Engineer: The target is the T6SS immunity protein Tdi1 C-terminal domain-containing protein from Planctomycetia: MEITLNDLTINPEGIDIDELLNDWAWAMPEPMRPVLLTALGDLFAQGESGAVYFIDVIEGDIRPVAEDGSTFEELLSDTEFVTDHLFPARVVELRDAGIELEANQVYSHQQPLVLGGSDELENYETSEVSVYISILGQIHEQVKDLPEGTVISDVEIEDIE

The starting nanobody, numbered sequentially along its chain, is: QLQLVESGGGLVQPGGSLRLSCEASGFTFSSSANYWYRQAPGKQRELVALIYKFGLVNLADSVKGRFTISRDNAKNTVYLQMNSLRPEDTAIYYCVTRLNNKKGGPDYWGKGTPVTVSS

Computed backbone of the complex, before any changes:
């Protein structure tokens, strides 16, 4: 498999970076600004402390990965780090299945995993990155406090879109 | 070494009940999504039930109202309670876990526990 970092990331041109994470504020340990957007809709953001965080929009999780931007840039040359955060094998599978990204798009689940979707190729599509990140932030915020054993089909999720 | 061990399968008459258990060993089985799949002879695997790390659950339409999924994180165990069993529920049932920080990465599969629903 021959794949570059450019194949695993998306160009932020035309995206309102300053508004991208508004619906994730509930999960943030500190204010932060996106620094790298991935093809699967996750992202890295730098906090005011200088720490770089990984925002896993599928799992609804935010965790630190580097002390500063220089350390983060070095990690992007580390094969294990790239495999563990950018998922090159999945991106190759999606491209081989003929699903191609247009400008400002990410690979997305038709039905989010947190709401019962599968991680099979037939449940993938593409979405505008800003809409996708916003919707997942809203969904995770609404479900994080529901009782264990709550059946998803019995729950109404309020969408802003 | 990561392992998932299913138990509780067997032969049961239509209308009967079984409770499947899946115990994880070799890692902490919390904060992950846990699945039950089944595969009948000559058919593709199908998702039966899942429980997310937040505790939300989903069930396939074919088993809704008859099956219940639950877990006990202190025992590192996921359960599938199967009631009102039908012959079409006959399959090998697999416990599956997807680790929290990987998308499209490896799933961990148990070896399966056979369930036969027959008079």
């Amino acid at each position: 498999m021959e794949i570059t970092l450019n194949d695993l990331t998306i160009n932020p041109e035309g995206i309102d970076i300053d508004e991208l994470l508004n619906d994730w504020a509930w999960a943030m340990p500190e204010p932060m600004r996106p620094v790298l957007l991935t093809a699967l809709g996750d992202l890295f953001a730098q906090g005011e402390s200088g720490a770089v965080y990984f925002i896993d929009v599928i799992e609804g999780d935010i965790r630190p990965v580097a002390e500063d931007g220089s350390t983060f840039e070095e990690l992007l040359s580390d094969t294990e780090f790239v495999t563990d955060h950018l998922f090159p094998a999945r991106v190759v599978e999606l491209r081989d299945a003929g699903i191609e990204l247009e400008a400002n798009q990410v690979y997305s689940h038709q039905q989010p995993l947190v709401l019962g979707g599968s991680d099979e190729l037939e449940n993938y599509e593409t979405s505008e990155v800003s809409v996708y990140i916003s919707i997942l932030g809203q969904i995770h915020e609404q479900v994080k406090d529901l009782p264990e054993g709550t059946v998803i089909s019995d729950v109404e999720i309020e969408d802003i879109e | 070494q990561l392992q998932l061990v299913e138990s509780g399968g067997g032969l049961v008459q239509p209308g009967g009940s079984l409770r499947l258990s899946c115990e994880a060993s070799g890692f902490t089985f919390s904060s992950s999504a846990n699945y039950w799949y089944r595969q009948a002879p000559g058919k593709q695997r199908e998702l039966v039930a899942l429980i997310y790390k937040f505790g939300l659950v989903n069930l396939a339409d074919s088993v809704k109202g008859r099956f219940t999924i639950s877990r006990d994180n202190a025992k590192n165990t996921v359960y599938l309670q199967m009631n009102s069993l039908r012959p079409e529920d006959t399959a090998i049932y697999y416990c599956v876990t997807r680790l929290n920080n990987k998308k499209g990465g490896p799933d961990y599969w148990g070896k399966g526990t056979p369930v036969t629903v027959s008079s």

Analyst: All structures and outcomes here are computed predictions, not laboratory measurements.

Engineer: What does G55H do in the binder's CDR2?

Analyst: Predicted affinity falls. G55 forms a backbone hydrogen bond with target G149, whereas the histidine candidate has no reliable placement. A bulky side chain may suit this turn poorly.

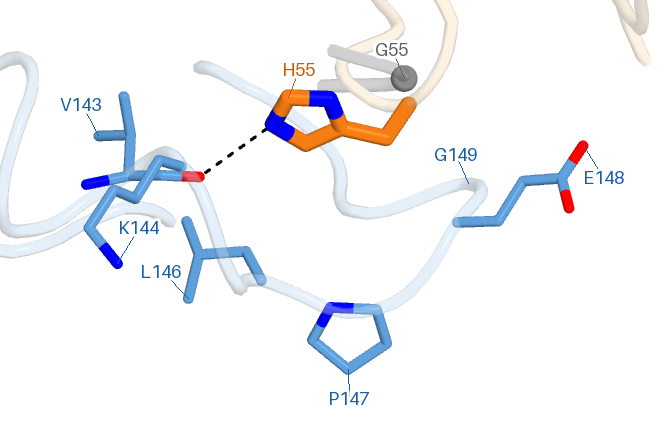
G55H near target E148 and G149, with the old residue gray, the new one orange and the target's residues blue. In every panel, a dashed line is a polar contact in that particular model; a bond that most other predictions lack is treated as absent in the text.

Engineer: And N100L, in CDR3?

Analyst: It is predicted to be harmful. N100 has no consistent target contact, and the candidate's position is uncertain, so the contacts offer no explanation.

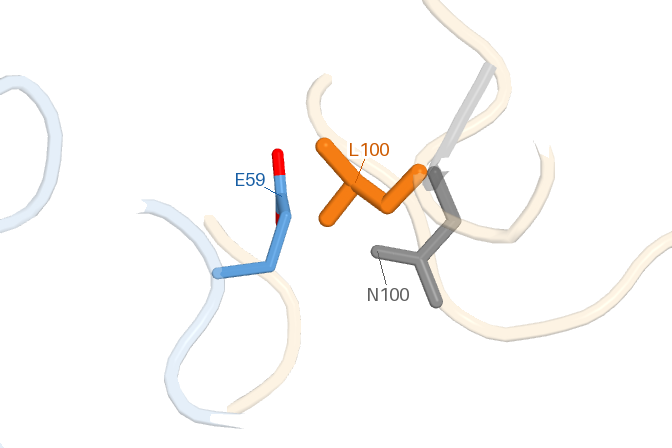
N100L overlaid on the earlier design's pose, with target E59.

Engineer: What about F54Y in CDR2?

Analyst: Predicted affinity rises sharply, making this the best design so far. Phenylalanine rests against target V114. Tyrosine also reaches target H140, V143 and K144, and hydrogen-bonds to H140. Its hydroxyl probably anchors the ring in this partly polar site. Meanwhile, binder K53 switches its salt bridge from target E59 to D61.

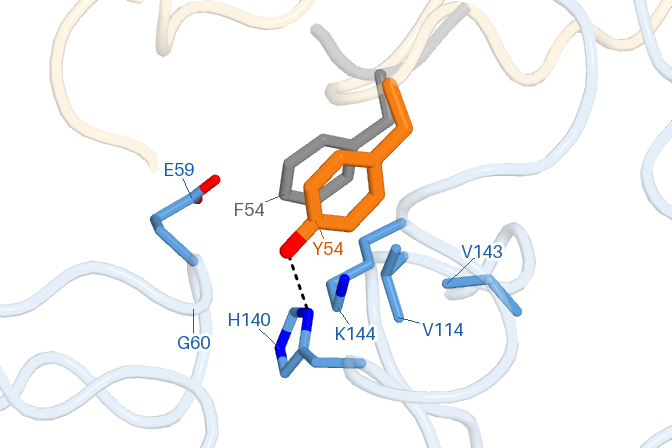
F54Y with target V114, H140, V143 and K144.

Engineer: How does L56S fare in the same loop?

Analyst: The modelled interface deteriorates badly. L56 lies against target V114, V143, L146, T150 and I152; with serine, no dependable binding arrangement emerges. Serine is probably too small and polar for this largely hydrophobic patch.

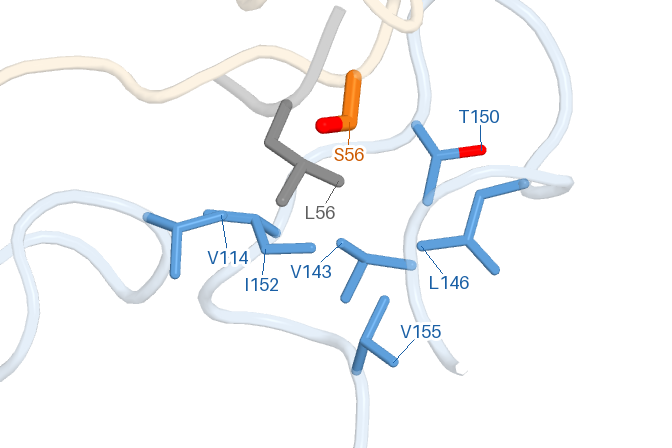
L56S with target V114, V143, L146 and I152.

Engineer: What happens with K102G in CDR3?

Analyst: It is predicted to be helpful and is carried forward. Lysine forms salt bridges with target D42 and D56 and touches I58 and F87. Glycine instead hydrogen-bonds through its backbone to target Y124. Its flexibility may let the loop settle differently, with neighboring K103 taking over the acidic site.

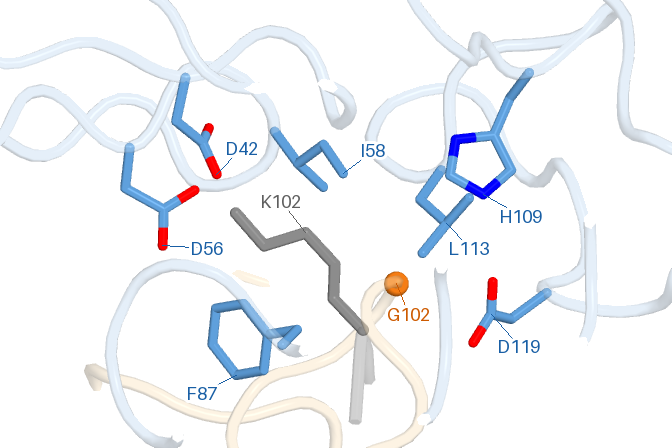
K102G with target D42, D56, I58 and F87.

Engineer: How about S31Y in CDR1 together with Y52F in CDR2?

Analyst: The pair is inferior by the score. S31 grazes target E59, while Y31 finds no lasting partner. F52 still touches target L113 but loses tyrosine's V114 contact and hydrogen bond to E59. The missing hydroxyl may matter, though neither substitution is isolated.

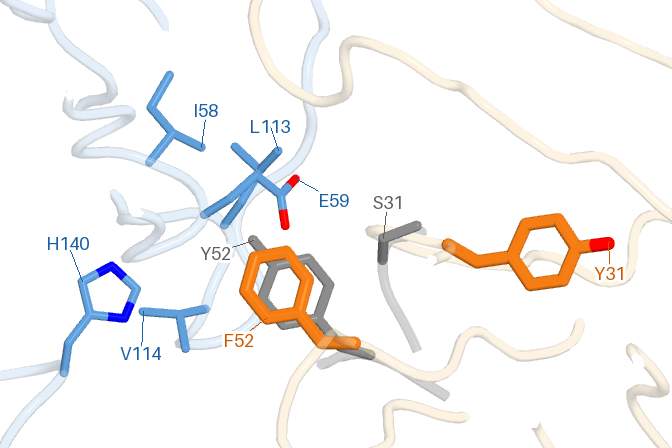
S31Y and Y52F with target E59, L113 and V114.

Engineer: And R98Y in CDR3?

Analyst: Predicted affinity falls. Arginine only brushes target D119, and tyrosine makes no stable contact. A positive charge near that aspartate may be useful. Binder R71 gains a salt bridge to target E148, apparently without compensating.

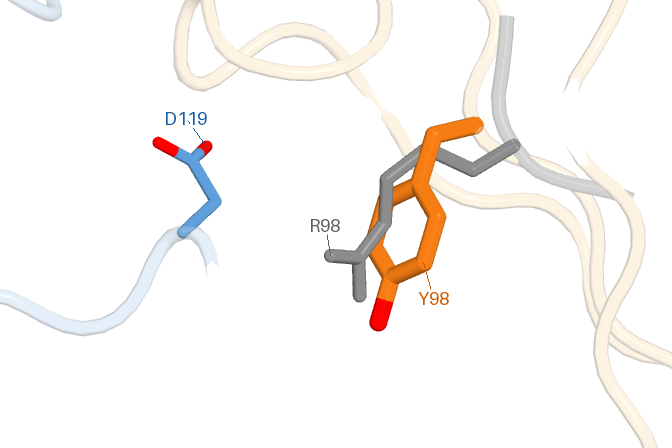
R98Y with target D119.

Engineer: What does K53R do in CDR2?

Analyst: It is predicted to be harmless but no real gain, so lysine stays. Both residues hydrogen-bond to target E59's backbone and pair with D61, suggesting either positive side chain serves. Arginine's extra bond to target G60's backbone, and a bridge from binder R71 to target E148, bring no evident benefit.

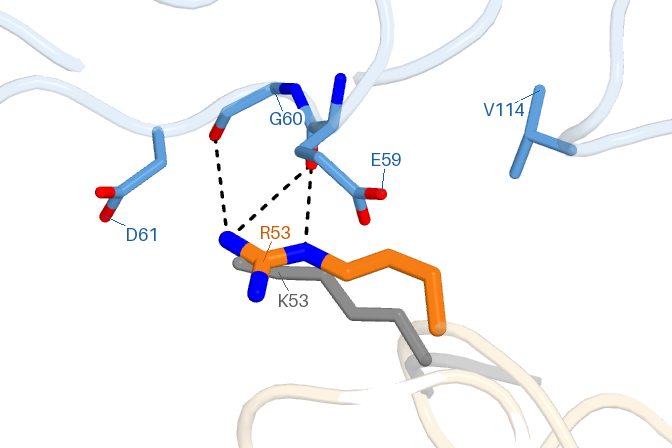
K53R with target E59, G60 and D61.

Engineer: How does G104A fare in CDR3?

Analyst: Predicted affinity falls steeply. Glycine's backbone bonds to target D119, whereas alanine merely skims target R90. Binder N100, G102 and K103 also lose their respective links to target F87, Y124 and D56. Even a methyl group seems to disturb the loop's shape.

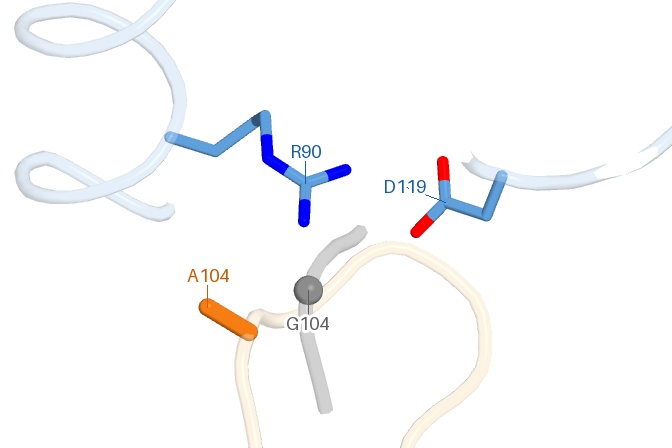
G104A with target R90 and D119.

Engineer: And N101S with G104I?

Analyst: That candidate is far inferior by the score. Position 101 touches the target only lightly either way. Isoleucine leans on target R90 and D119, but the backbone bond to D119 disappears, as does binder G102's bond to target Y124. This fits a need for glycine at 104, although N101S may contribute.

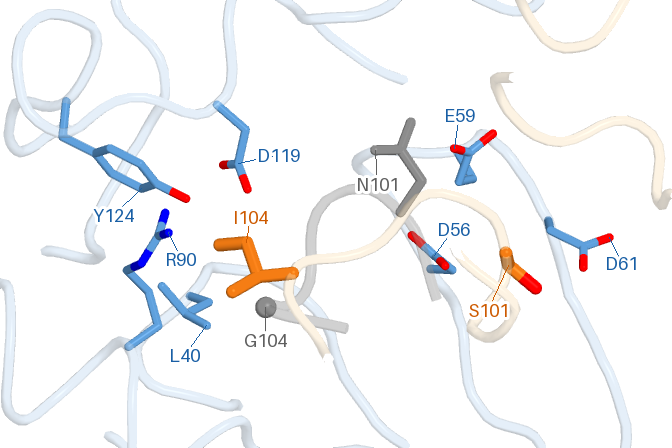
N101S and G104I with target E59, R90 and D119, the old binder overlaid on the new pose.

Engineer: What about L56Q plus N100L?

Analyst: The modelled interface deteriorates severely. Beforehand, L56 covers the hydrophobic patch and N100 now meets target F87; afterwards, the binder cannot be placed with confidence. Polar glutamine probably suits the patch poorly, but N100L is unfavorable alone in the starting design, so either could be responsible.

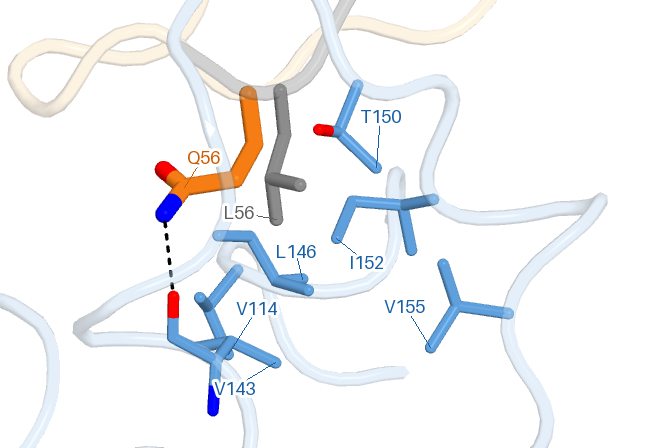
L56Q with target V143, L146, T150 and I152.

Engineer: And G55T with N101L?

Analyst: Together they are predicted to be harmful. Threonine keeps the backbone bond to target G149 and adds contact with E148, while leucine settles against target L113. Binder R98 gains a salt bridge to target D119, but K53, L56 and K103 lose their respective links to target D61, L146 and I58. The substitutions may shift both loops, though their effects cannot be separated.

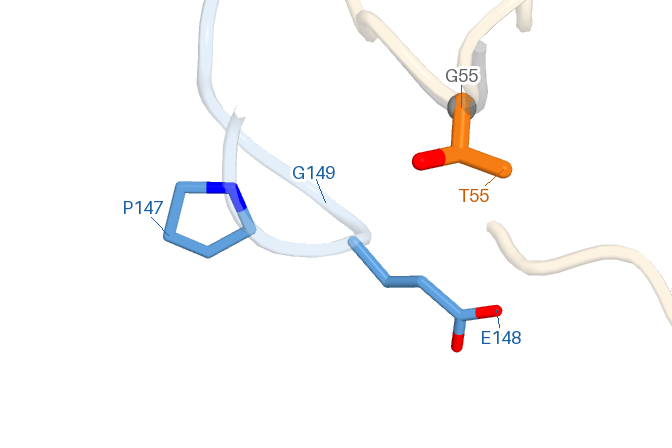
G55T with target P147, E148 and G149.

Engineer: What do L56I and V57P do in CDR2?

Analyst: The modelled interface improves, and both join the best design so far. Isoleucine keeps target I152 and trades V143, L146 and T150 for L115. Proline still touches target G149 but loses valine's backbone bonds to T150 and I152. Binder Y35 and Y37 gain hydrogen bonds to target D119's backbone and E120, respectively, and binder L50 meets target G116. This apparent repositioning may outweigh the losses, which include K53's bridge to target D61 and G104's bond to target D119. Neither substitution can take sole credit.

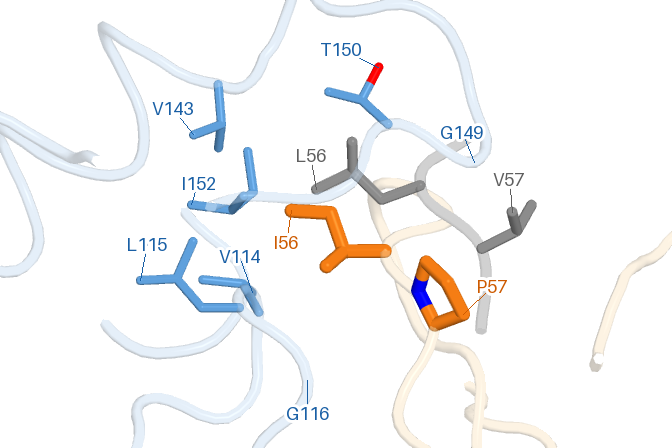
L56I and V57P with target L115, G149 and I152.

Engineer: How does Y54T compare?

Analyst: Predicted affinity falls a long way. Threonine only grazes target E148, giving up tyrosine's contacts with V114, H140, V143 and K144. Binder Y52 and K53 lose contacts too. A hydroxyl on so short a side chain probably cannot reach H140.

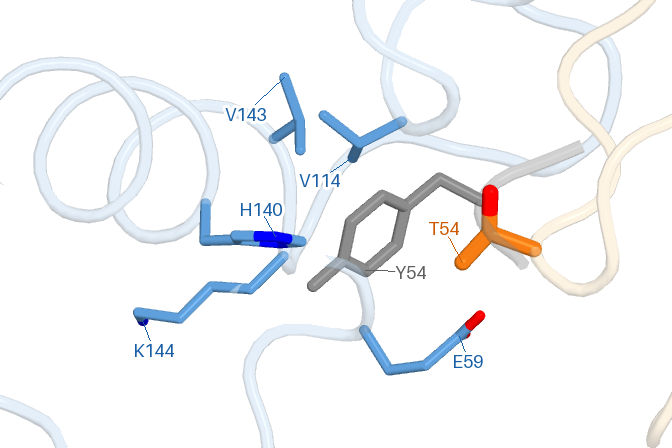
Y54T with target V114, H140, V143 and K144.

Engineer: And Y54F?

Analyst: It is predicted to be very harmful. The ring retains target V114 and V143 but loses H140 and K144, and new backbone bonds to target G149 and T150 do not make up for that. The site seems to need both ring and hydroxyl.

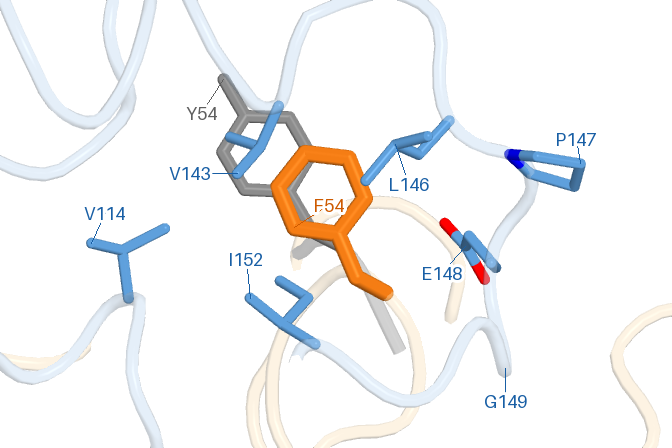
Y54F with target V114, V143 and G149.

Engineer: Which design is best overall?

Analyst: The one carrying F54Y, L56I, V57P and K102G, far superior to the start by the score and with a confidently predicted interface: QLQLVESGGGLVQPGGSLRLSCEASGFTFSSSANYWYRQAPGKQRELVALIYKYGIPNLADSVKGRFTISRDNAKNTVYLQMNSLRPEDTAIYYCVTRLNNGKGGPDYWGKGTPVTVSS

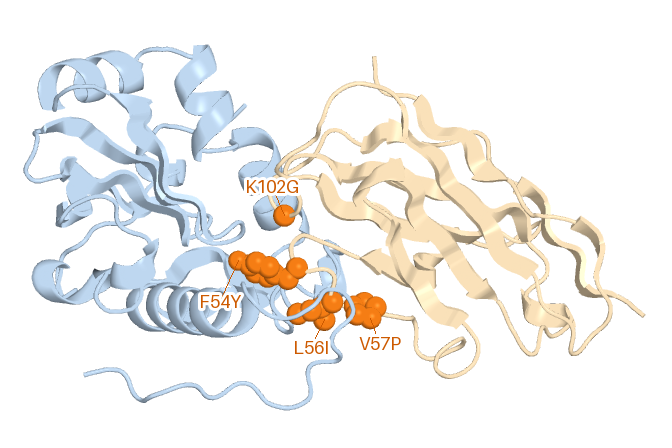
The final complex, with the target pale blue, the binder pale orange and side chains that differ from the start as orange spheres.

Engineer: What does this target want from a binder?

Analyst: In CDR2, the predictions favor tyrosine at 54, bonded to target H140, and a hydrophobic residue at 56 against target I152, best as isoleucine paired with P57. They also favor keeping G55 beside target G149, with Y52 and a positive residue at 53 facing target E59.

In CDR3, they favor glycines at 102 and 104 and arginine at 98 near target D119. In the final model, K103 pairs with target D42 and D56, and N100 rests on target F87.

The changes to avoid, by these predictions, are removing the ring or hydroxyl at 54, making 56 polar, placing leucine at 100, and adding side chains at 55 or 104.